A nanobody against Aerococcus rhodanese

The binder covers a patch of Aerococcus rhodanese made mostly of loops, bordered by helix and strand, where charged and nonpolar side chains lie close together. Nothing here has been tested in the laboratory: every structure and every effect on binding comes from a model.

Target sequence, possibly one domain of the protein: MNQVTIEEFYDIVKADGSVNILDVRPRELYEEGHVPGAVHFPLSEIEDHLDDLDKDQVYYVICHDGKGSKKGTEILDKNGFNAINVEKGVPDYPGELEK

Starting nanobody: QVQLQESGGGLVQAGGSLRLSCAASEHYDSLNFMGWFRQAPGKEREFVAAIQLRGNLTYYADSVKGRFTISRDNAKRTQYLQMSSLKPEDTAVYYCAASTRGSIPRRVEDFDYWGQGTQVTVSS

Computed backbone of the complex, before any changes:
């Protein structure tokens, strides 16, 4: 499983605002604040929406505490997508969040 | 309320190219996605492409992948569909659509605002 620390992820987002970020948390948590540019892609719906993703692109997967994003990354990996788990989660993100 | 205005439709020969534009009039900052659907006579409205306005996610229907490219210019409140290698089966009315959802919209019911449509006709 490919993964990065939350600090490495922050540096990546700061350096290149063009990364693809999937937030797998429940809607309520996403709406309270999420990493800028993150798409709400809830863990329970991932397999229903695989056709919305491109196998040629890299997706960073983030959740609240790292557990849901690990599961989400595993699902994407098994289906042939390039996914990277973000360790820890949104509460530990050092940058500003958007709503 | 958001109003969408399409432009750029027309008649083109097979193998040719067209660029569609869609401008949003108000409340652009409340939109998260914009995209295109199309409808040929006697068929249902089908998804073509969409783009995330406050990020970089783009996605396409399988039938147009590699031929169509969606982009946006947030300063102009406009999204674009560059259509290349056009085929007669691409002939349809193309509708601009916009969504306020944070989740990826793909079905007609996922989009909140619609333009009136622009005709694209590809002759053989």
């Amino acid at each position: 499983m490919n993964q990065v620390t939350i600090e490495e992820f922050y540096d990546i987002v700061k350096a290149d605002g063009s990364v693809n970020i999937l937030d797998v948390r429940p809607r309520e948590l996403y709406e309270e604040g999420h990493v800028p540019g993150a798409v709400h892609f809830p863990l329970s719906e991932i397999e229903d929406h695989l056709d919305d993703l491109d196998k040629d692109q890299v997706y960073y997967v983030i959740c609240h505490d790292g557990k849901g994003s690990k599961k989400g990354t595993e699902i994407l990996d098994k289906n042939g997508f390039n996914a990277i788990n973000v360790e820890k989660g949104v509460p530990d993100y050092p940058g500003e969040l958007e709503k | 309320q958001v109003q969408l205005q399409e432009s750029g439709g027309g008649l083109v020969q097979a193998g040719g190219s067209l660029r569609l534009s869609c401008a949003a009039s108000e409340h652009y900052d409340s939109l998260n996605f914009m995209g295109w659907f199309r409808q040929a006579p006697g068929k249902e409205r089908e998804f073509v492409a969409a783009i995330q306005l406050r990020g970089n996610l783009t996605y396409y229907a399988d039938s147009v992948k590699g031929r169509f490219t969606i982009s946006r210019d947030n300063a102009k409140r406009t999204q674009y569909l560059q259509m290349s290698s056009l085929k007669p089966e691409d002939t349809a009315v193309y509708y601009c659509a916009a969504s306020t959802r944070g989740s990826i919209p793909r079905r007609v019911e996922d989009f909140d605002y619609w333009g009136q449509g622009t005709q694209v006709t590809v002759s053989s």

Numbering runs sequentially along each chain, without an antibody numbering scheme. All substitutions are in the binder, mostly in its binding loops, CDR1 to CDR3. Each round is compared with the reference, the best design so far, which is initially the starting nanobody.

Round 1. Binder F33 rests on target V39, and R54 skims target G37, E98 and K99. N56 hydrogen-bonds to the target's G17 backbone and touches S18, while S103 hydrogen-bonds to target R27 and H40. Might F33W+R54I+N56D+S103N weaken binding? Prediction: yes, greatly. The model finds no reliable pose, and with so many changes at once, none can be singled out.

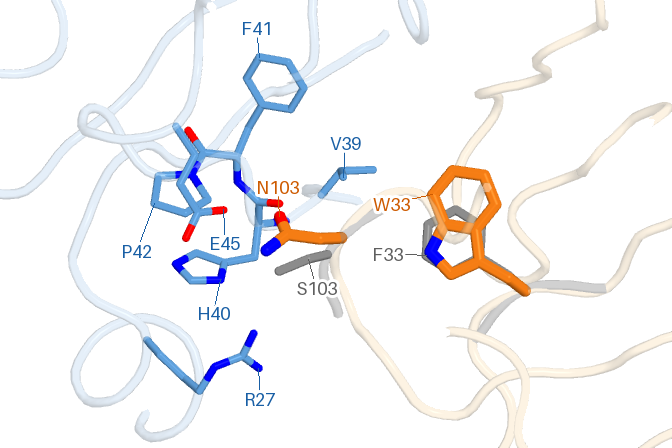
S103N and F33W, overlaid on the earlier pose near target R27, V39 and H40, with old side chains gray, new ones orange and target residues blue. In every panel, a dashed line is a polar contact in that particular model; the description keeps to bonds found in a majority of the models.

Round 2. Q52 in CDR2 hydrogen-bonds to the target's G37 backbone and lies against V39. What is the outcome of Q52I? Prediction: a large reduction in binding, with the pose left uncertain. Isoleucine cannot make that hydrogen bond, and its branch close to the backbone may also fit poorly.

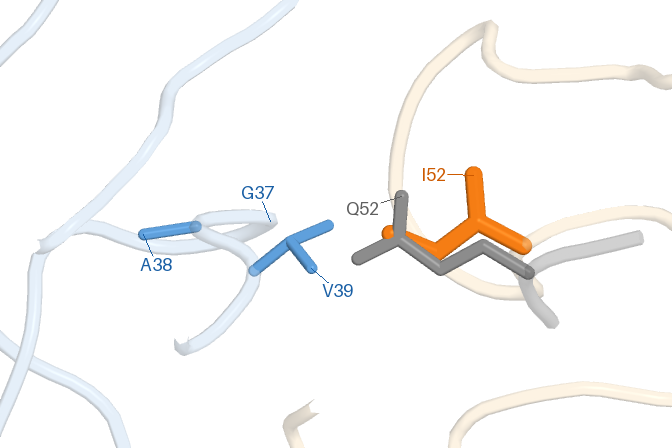
Q52I beside target G37, A38 and V39.

Round 3. Binder R54 only grazes the target, whereas G102 in CDR3 bonds backbone to backbone with target H40. Is R54Y+G102S bad news? Prediction: yes, binding suffers badly, and no dependable pose emerges. A side chain at 102 could disturb the close backbone approach, though the tyrosine may contribute too.

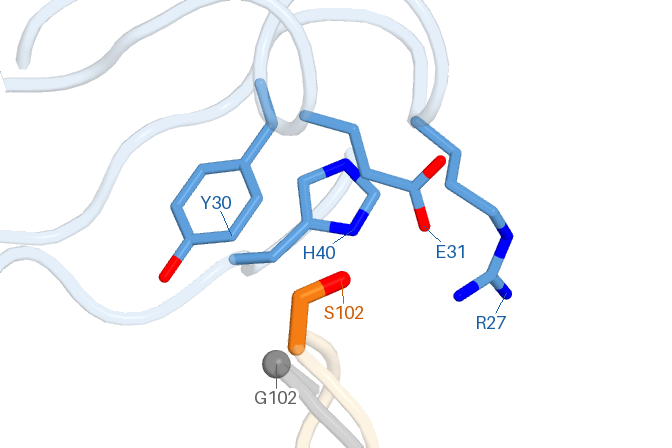
G102S with target R27, Y30, E31 and H40.

Round 4. Binder N32 and R101 have no steady partners; N56 meets target G17 and S18, and S103 bonds to target R27 and H40. Could N32D+N56R+R101Q+S103T make a weaker binder? Prediction: a stronger one, in fact, and it becomes the reference. R56 forms a salt bridge with target D16, hydrogen-bonds to the S18 backbone, lies against S18 and Q57, and bonds to N20 through its own backbone. The backbone of Q101 bonds to target R27. Less promisingly, T103 keeps only faint contact, and D32 sits near the like-charged target E98.

The neighbors shift too. Binder R54 settles on target G37 and forms a salt bridge with E98, binder L57 moves from target V39 to target Y59, and binder Q52 loses its hold on target G37 and V39. The new charge pairs plausibly drive the gain, but no substitution is tested alone.

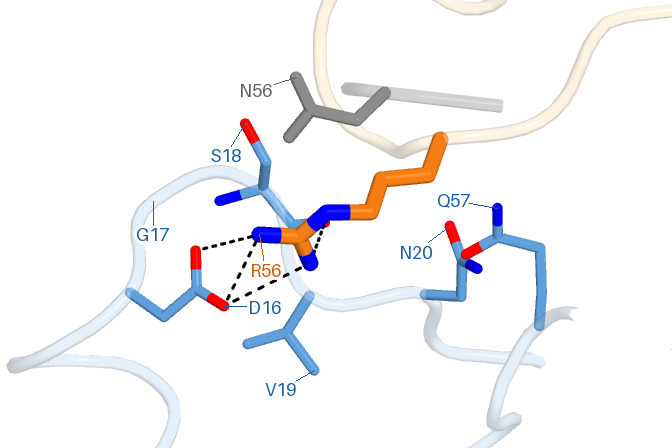
N56R among target D16, S18, N20 and Q57.

Round 5. Binder R56 now engages target D16, S18, N20 and Q57, and the Q101 backbone bonds to target R27. What does R56F+Q101Y do to binding? Prediction: a steep reduction, with no trustworthy pose. Phenylalanine cannot pair with an aspartate, which is a likely cost, although the bulk of Y101 may also matter.

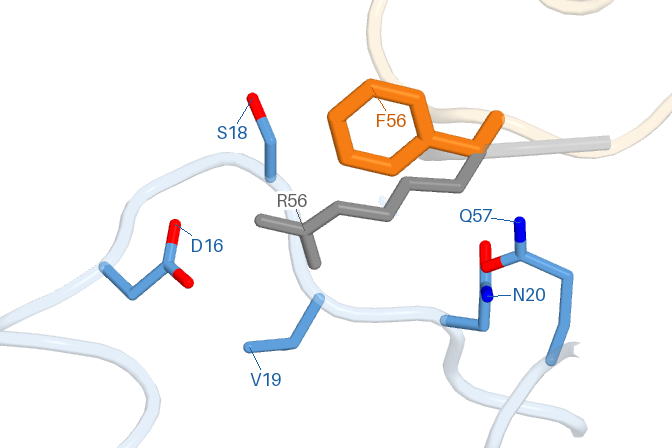
R56F with target D16, S18, N20 and Q57.

Round 6. In this reference, binder Q52 only brushes target N20, G37 and V39. Does Q52L spell trouble? Prediction: yes, binding falls sharply, and the model cannot place the binder with confidence. Such light contacts do not explain so large a loss in this design.

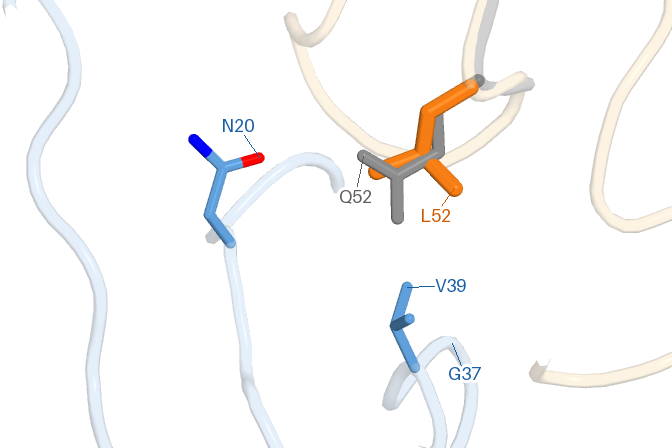
Q52L, overlaid on the earlier pose, near target N20, G37 and V39.

Round 7. Binder R54, R56 and R106 form salt bridges with target E98, D16 and D52, respectively, while binder Y59 has no steady contact. Would R54H+R56S+Y59F+R106I loosen the complex? Prediction: yes, severely, leaving no reliable pose. Removing the arginines that answer the target's acidic side chains is the likely cause, though their individual shares are unknown.

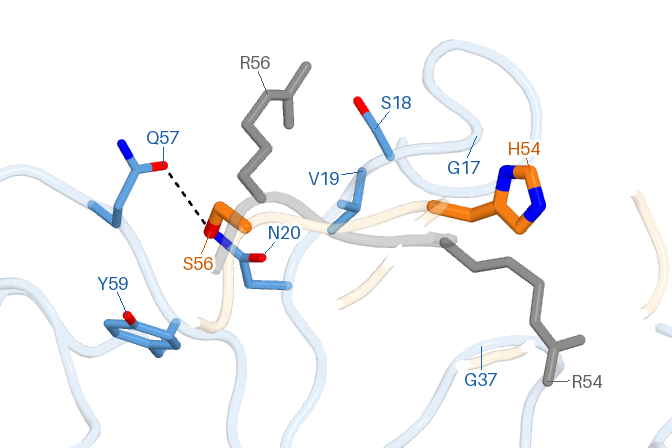
R56S and R54H near target S18, N20, G37 and Q57.

Round 8. I104 in CDR3 nestles against target V39, F41 and D52. What follows from I104N? Prediction: a large reduction in binding, and no settled pose. Asparagine is similar in size but polar, so it is probably a poor cover for the nonpolar valine and phenylalanine. This time the effect belongs to a single substitution.

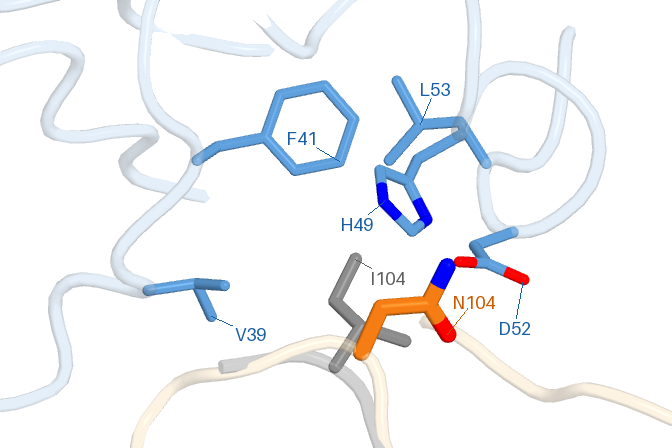
I104N, overlaid on the earlier pose, with target V39, F41 and D52.

Round 9. Binder G102 still shares a backbone hydrogen bond with target H40. Is G102S on its own bad news? Prediction: yes, binding suffers heavily, and the pose becomes uncertain. Even a small side chain is costly here. Glycine probably permits a close approach, or a backbone bend, that other residues cannot easily match.

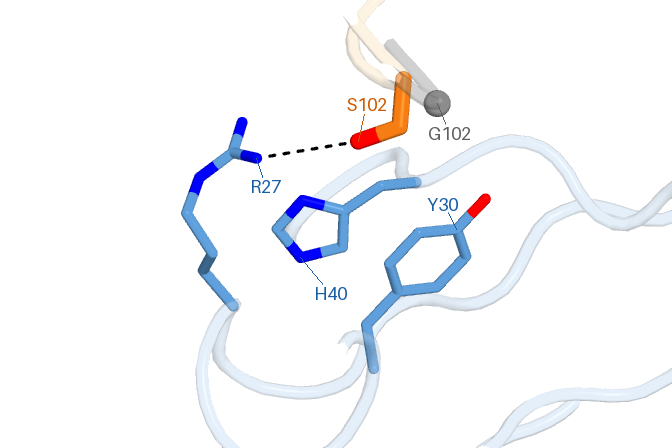
G102S beside target R27, Y30 and H40.

Round 10. Binder Q101 and G102 use their backbones to bond with target R27 and H40, respectively. Might Q101H+G102N weaken the binder? Prediction: yes, by a wide margin, with no convincing pose. Given round 9, losing glycine could be enough, so this says little about histidine at 101.

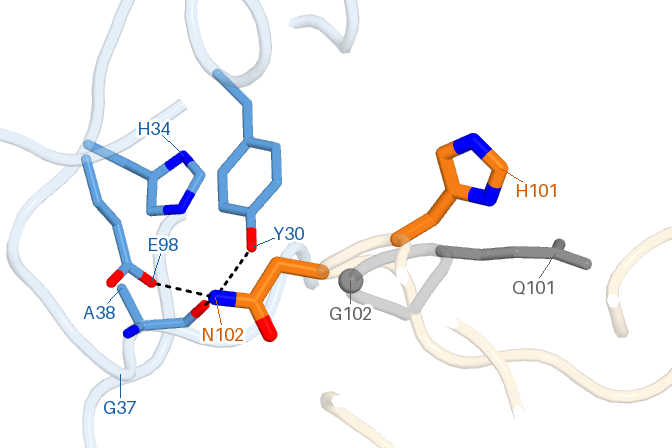
G102N and Q101H near target Y30, H34, G37, A38 and E98.

Round 11. Next to the bond between binder G102 and target H40, binder T103 lightly touches target R27, V39 and H40. What is the outcome of G102T+T103Q? Prediction: a large reduction in binding, without a dependable pose. Branched threonine would plausibly strain a site suited to glycine, and the effect of Q103 cannot be separated from that.

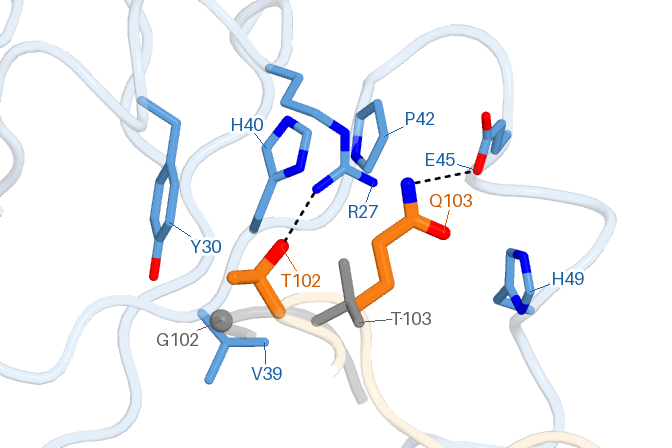
G102T and T103Q with target R27, Y30, V39 and H40.

Round 12. Binder R56 pairs with target D16 and contacts the nearby loop, while binder L57 leans on target L53 and Y59. Is R56M+L57N harmful? Prediction: yes, binding drops steeply, and the model settles on no pose. Methionine keeps much of arginine's reach but lacks its charge, and asparagine is polar where leucine met greasy side chains. Either could be responsible.

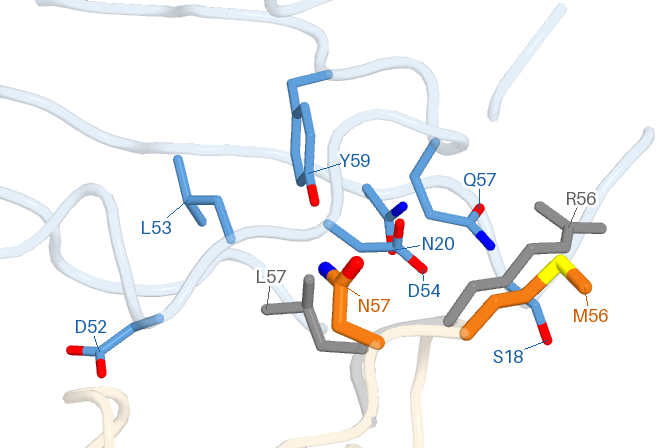
L57N and R56M, overlaid on the earlier pose, near target S18, N20, L53 and Y59.

Round 13. In CDR2, R54 meets target G37 and E98, R56 pairs with target D16, and L57 rests on target L53 and Y59. Binder D110 has no steady contact. Could R54K+R56G+L57F+D110E give a weaker binder? Prediction: yes, far weaker, with an unresolved pose. Lysine and glutamate preserve their charges, making the lost arginine at 56 or the larger ring at 57 the likelier suspects.

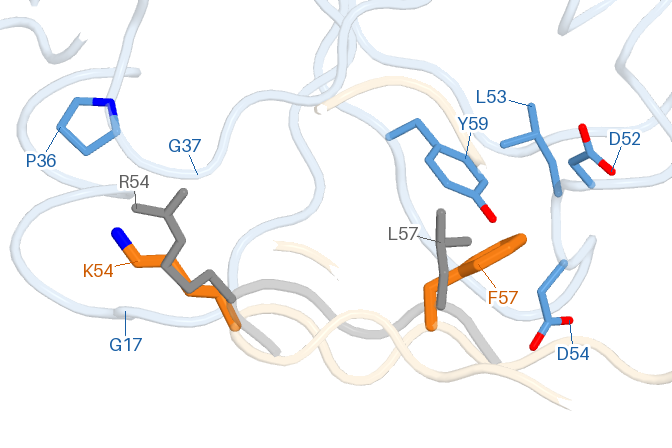
L57F and R54K, overlaid on the earlier pose, near target G37, L53 and Y59.

Round 14. The binder's Y59 touches target D52 in the starting design but has no steady partner in the reference. What does Y59L do to binding? Prediction: a large improvement, and this design becomes the reference. L59 fits against target D52. Leucine cannot pair with that charge, so the benefit is probably one of shape, with a compact side chain sitting where the ring fits less well.

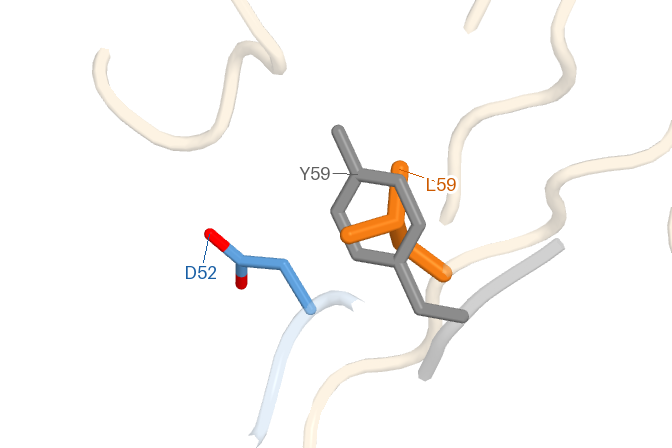
Y59L beside target D52.

Round 15. Binder R56 engages target D16, S18, N20 and Q57, and L59 rests on target D52. Is R56N+L59Y, which restores both starting residues, bad news? Prediction: yes, binding suffers greatly. N56 still hydrogen-bonds to target S18 and N20 but loses D16 and Q57, and binder Y59 hardly reaches target D52. Undoing round 14 probably explains much of the drop, and the missing salt bridge may add to it.

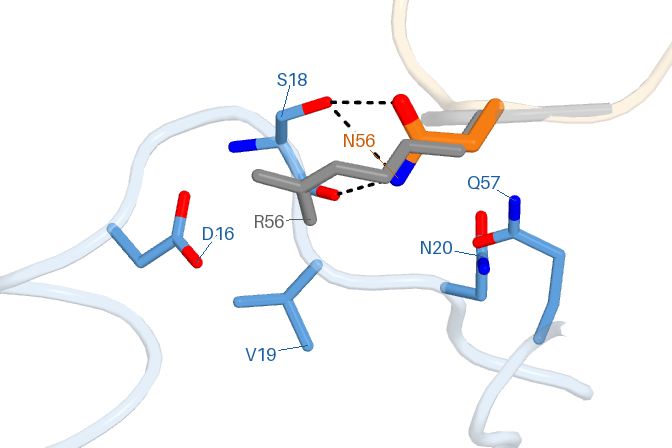
R56N with target D16, S18, N20 and Q57.

Round 16. G55 in CDR2 lies in slight contact with target S18, V19 and N20. Would G55K weaken binding? Prediction: yes, drastically, and no reliable pose remains. Light contact need not mean spare room: lysine may crowd the target loop, or the binder's turn may depend on glycine's flexibility.

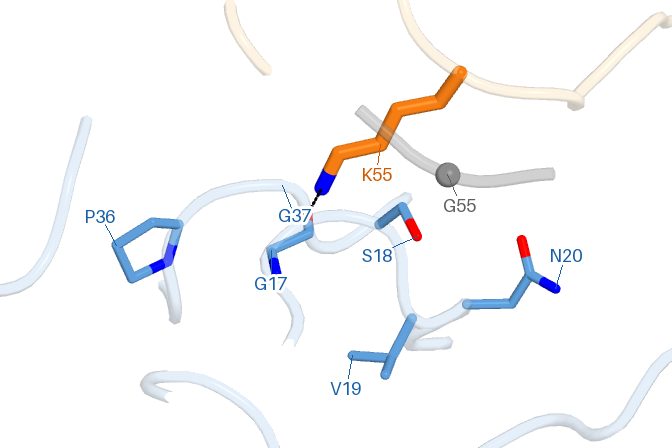
G55K near target S18, V19 and N20.

Round 17. The reference still pairs binder R56 with target D16 and sets L59 against target D52. What comes of R56N+L59I? Prediction: a reduction in binding, though milder than in round 15. N56 keeps hydrogen bonds to target S18 and N20 but has no salt bridge, and I59 only grazes target D52. The comparison suggests that isoleucine suits position 59 better than tyrosine does.

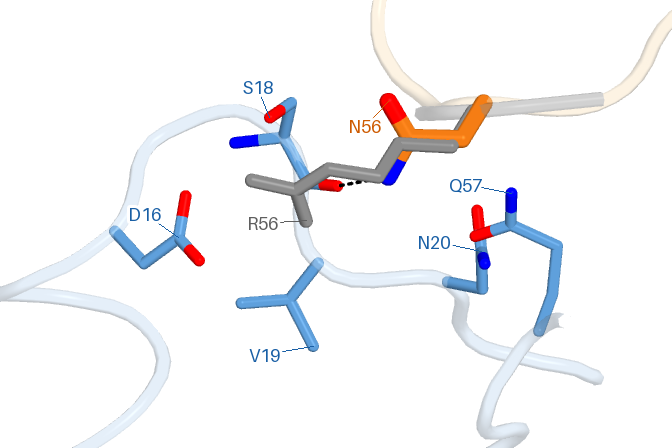
R56N among target D16, S18, V19, N20 and Q57.

Round 18. Binder Q52 skims target N20, G37 and V39, and T103 skims target R27, V39 and H40. Is Q52L+T103S bad news? Prediction: no, binding rises, and this becomes the reference. L52 settles on target V39 and S103 regains its hydrogen bond to target R27, although binder R56 and L57 let go of target Q57 and Y59, respectively. Q52L alone fares badly in round 6, so its effect seems to depend on context, perhaps on S103 or L59. Serine may also supply the whole gain.

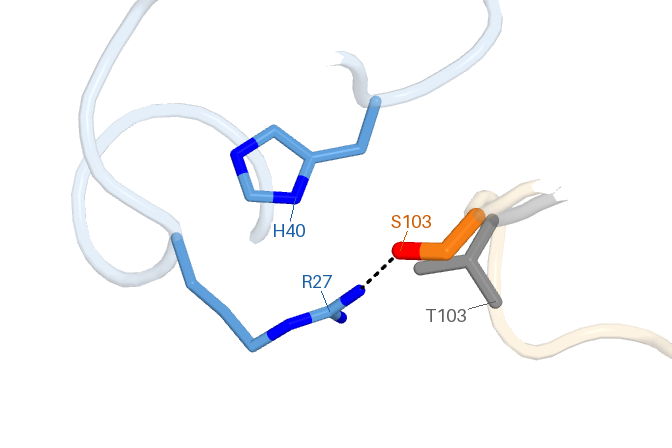
T103S with target R27 and H40.

Round 19. Binder L59 continues to rest on target D52. Might L59I make a weaker binder? Prediction: no, an about equivalent one, so the reference keeps leucine. I59 makes only faint contact with target D52, suggesting that a compact aliphatic side chain matters more than that particular contact. It also points to R56N as the main cost in round 17, although the reference has since changed.

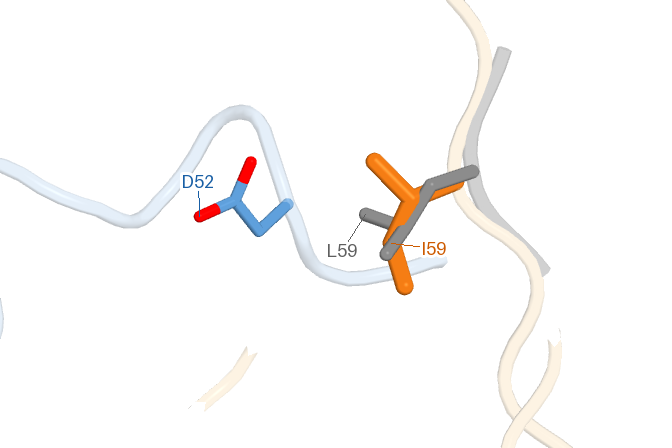
L59I beside target D52.

The best design is the one from round 18, which differs from the start by N32D+Q52L+N56R+Y59L+R101Q. It is predicted to bind far better than the starting nanobody, and its interface is modelled with confidence.

Final sequence: QVQLQESGGGLVQAGGSLRLSCAASEHYDSLDFMGWFRQAPGKEREFVAAILLRGRLTLYADSVKGRFTISRDNAKRTQYLQMSSLKPEDTAVYYCAASTQGSIPRRVEDFDYWGQGTQVTVSS

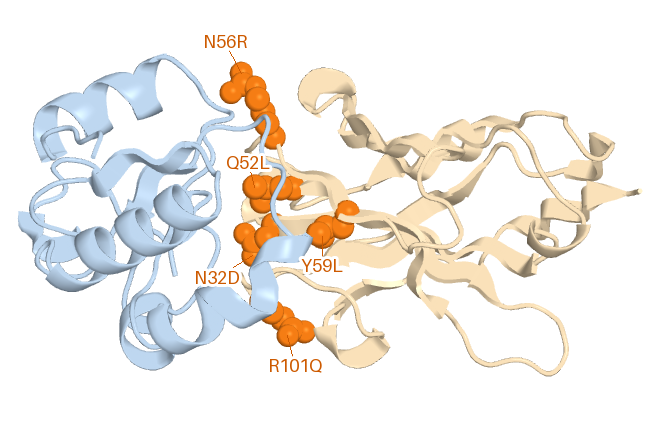
The final complex, with the target pale blue, the binder pale orange and the side chains that differ from the start as orange spheres.

The predictions favor a binder that covers the target's nonpolar center and answers the acidic residues around it. Binder I104 lies over target V39 and F41, with F33 and L52 also on V39 and L57 on target L53. Arginines at binder positions 54, 56 and 106 pair with target E98, D16 and D52. The evidence is best for R56, though none of these arginines is replaced alone. Position 59 favors leucine or isoleucine over tyrosine.

Hydrogen bonds complete the modelled fit: the backbones of binder Q101 and G102 meet target R27 and H40, S103 also bonds to R27, and framework R72 bonds to target S18. The predictions argue against adding a side chain at binder 102, placing lysine at 55, making 104 polar or giving up the charge at 56. Leucine at 52 is supported only alongside L59 and S103, and D32, close to the like charge of target E98, is carried along without evidence that it helps.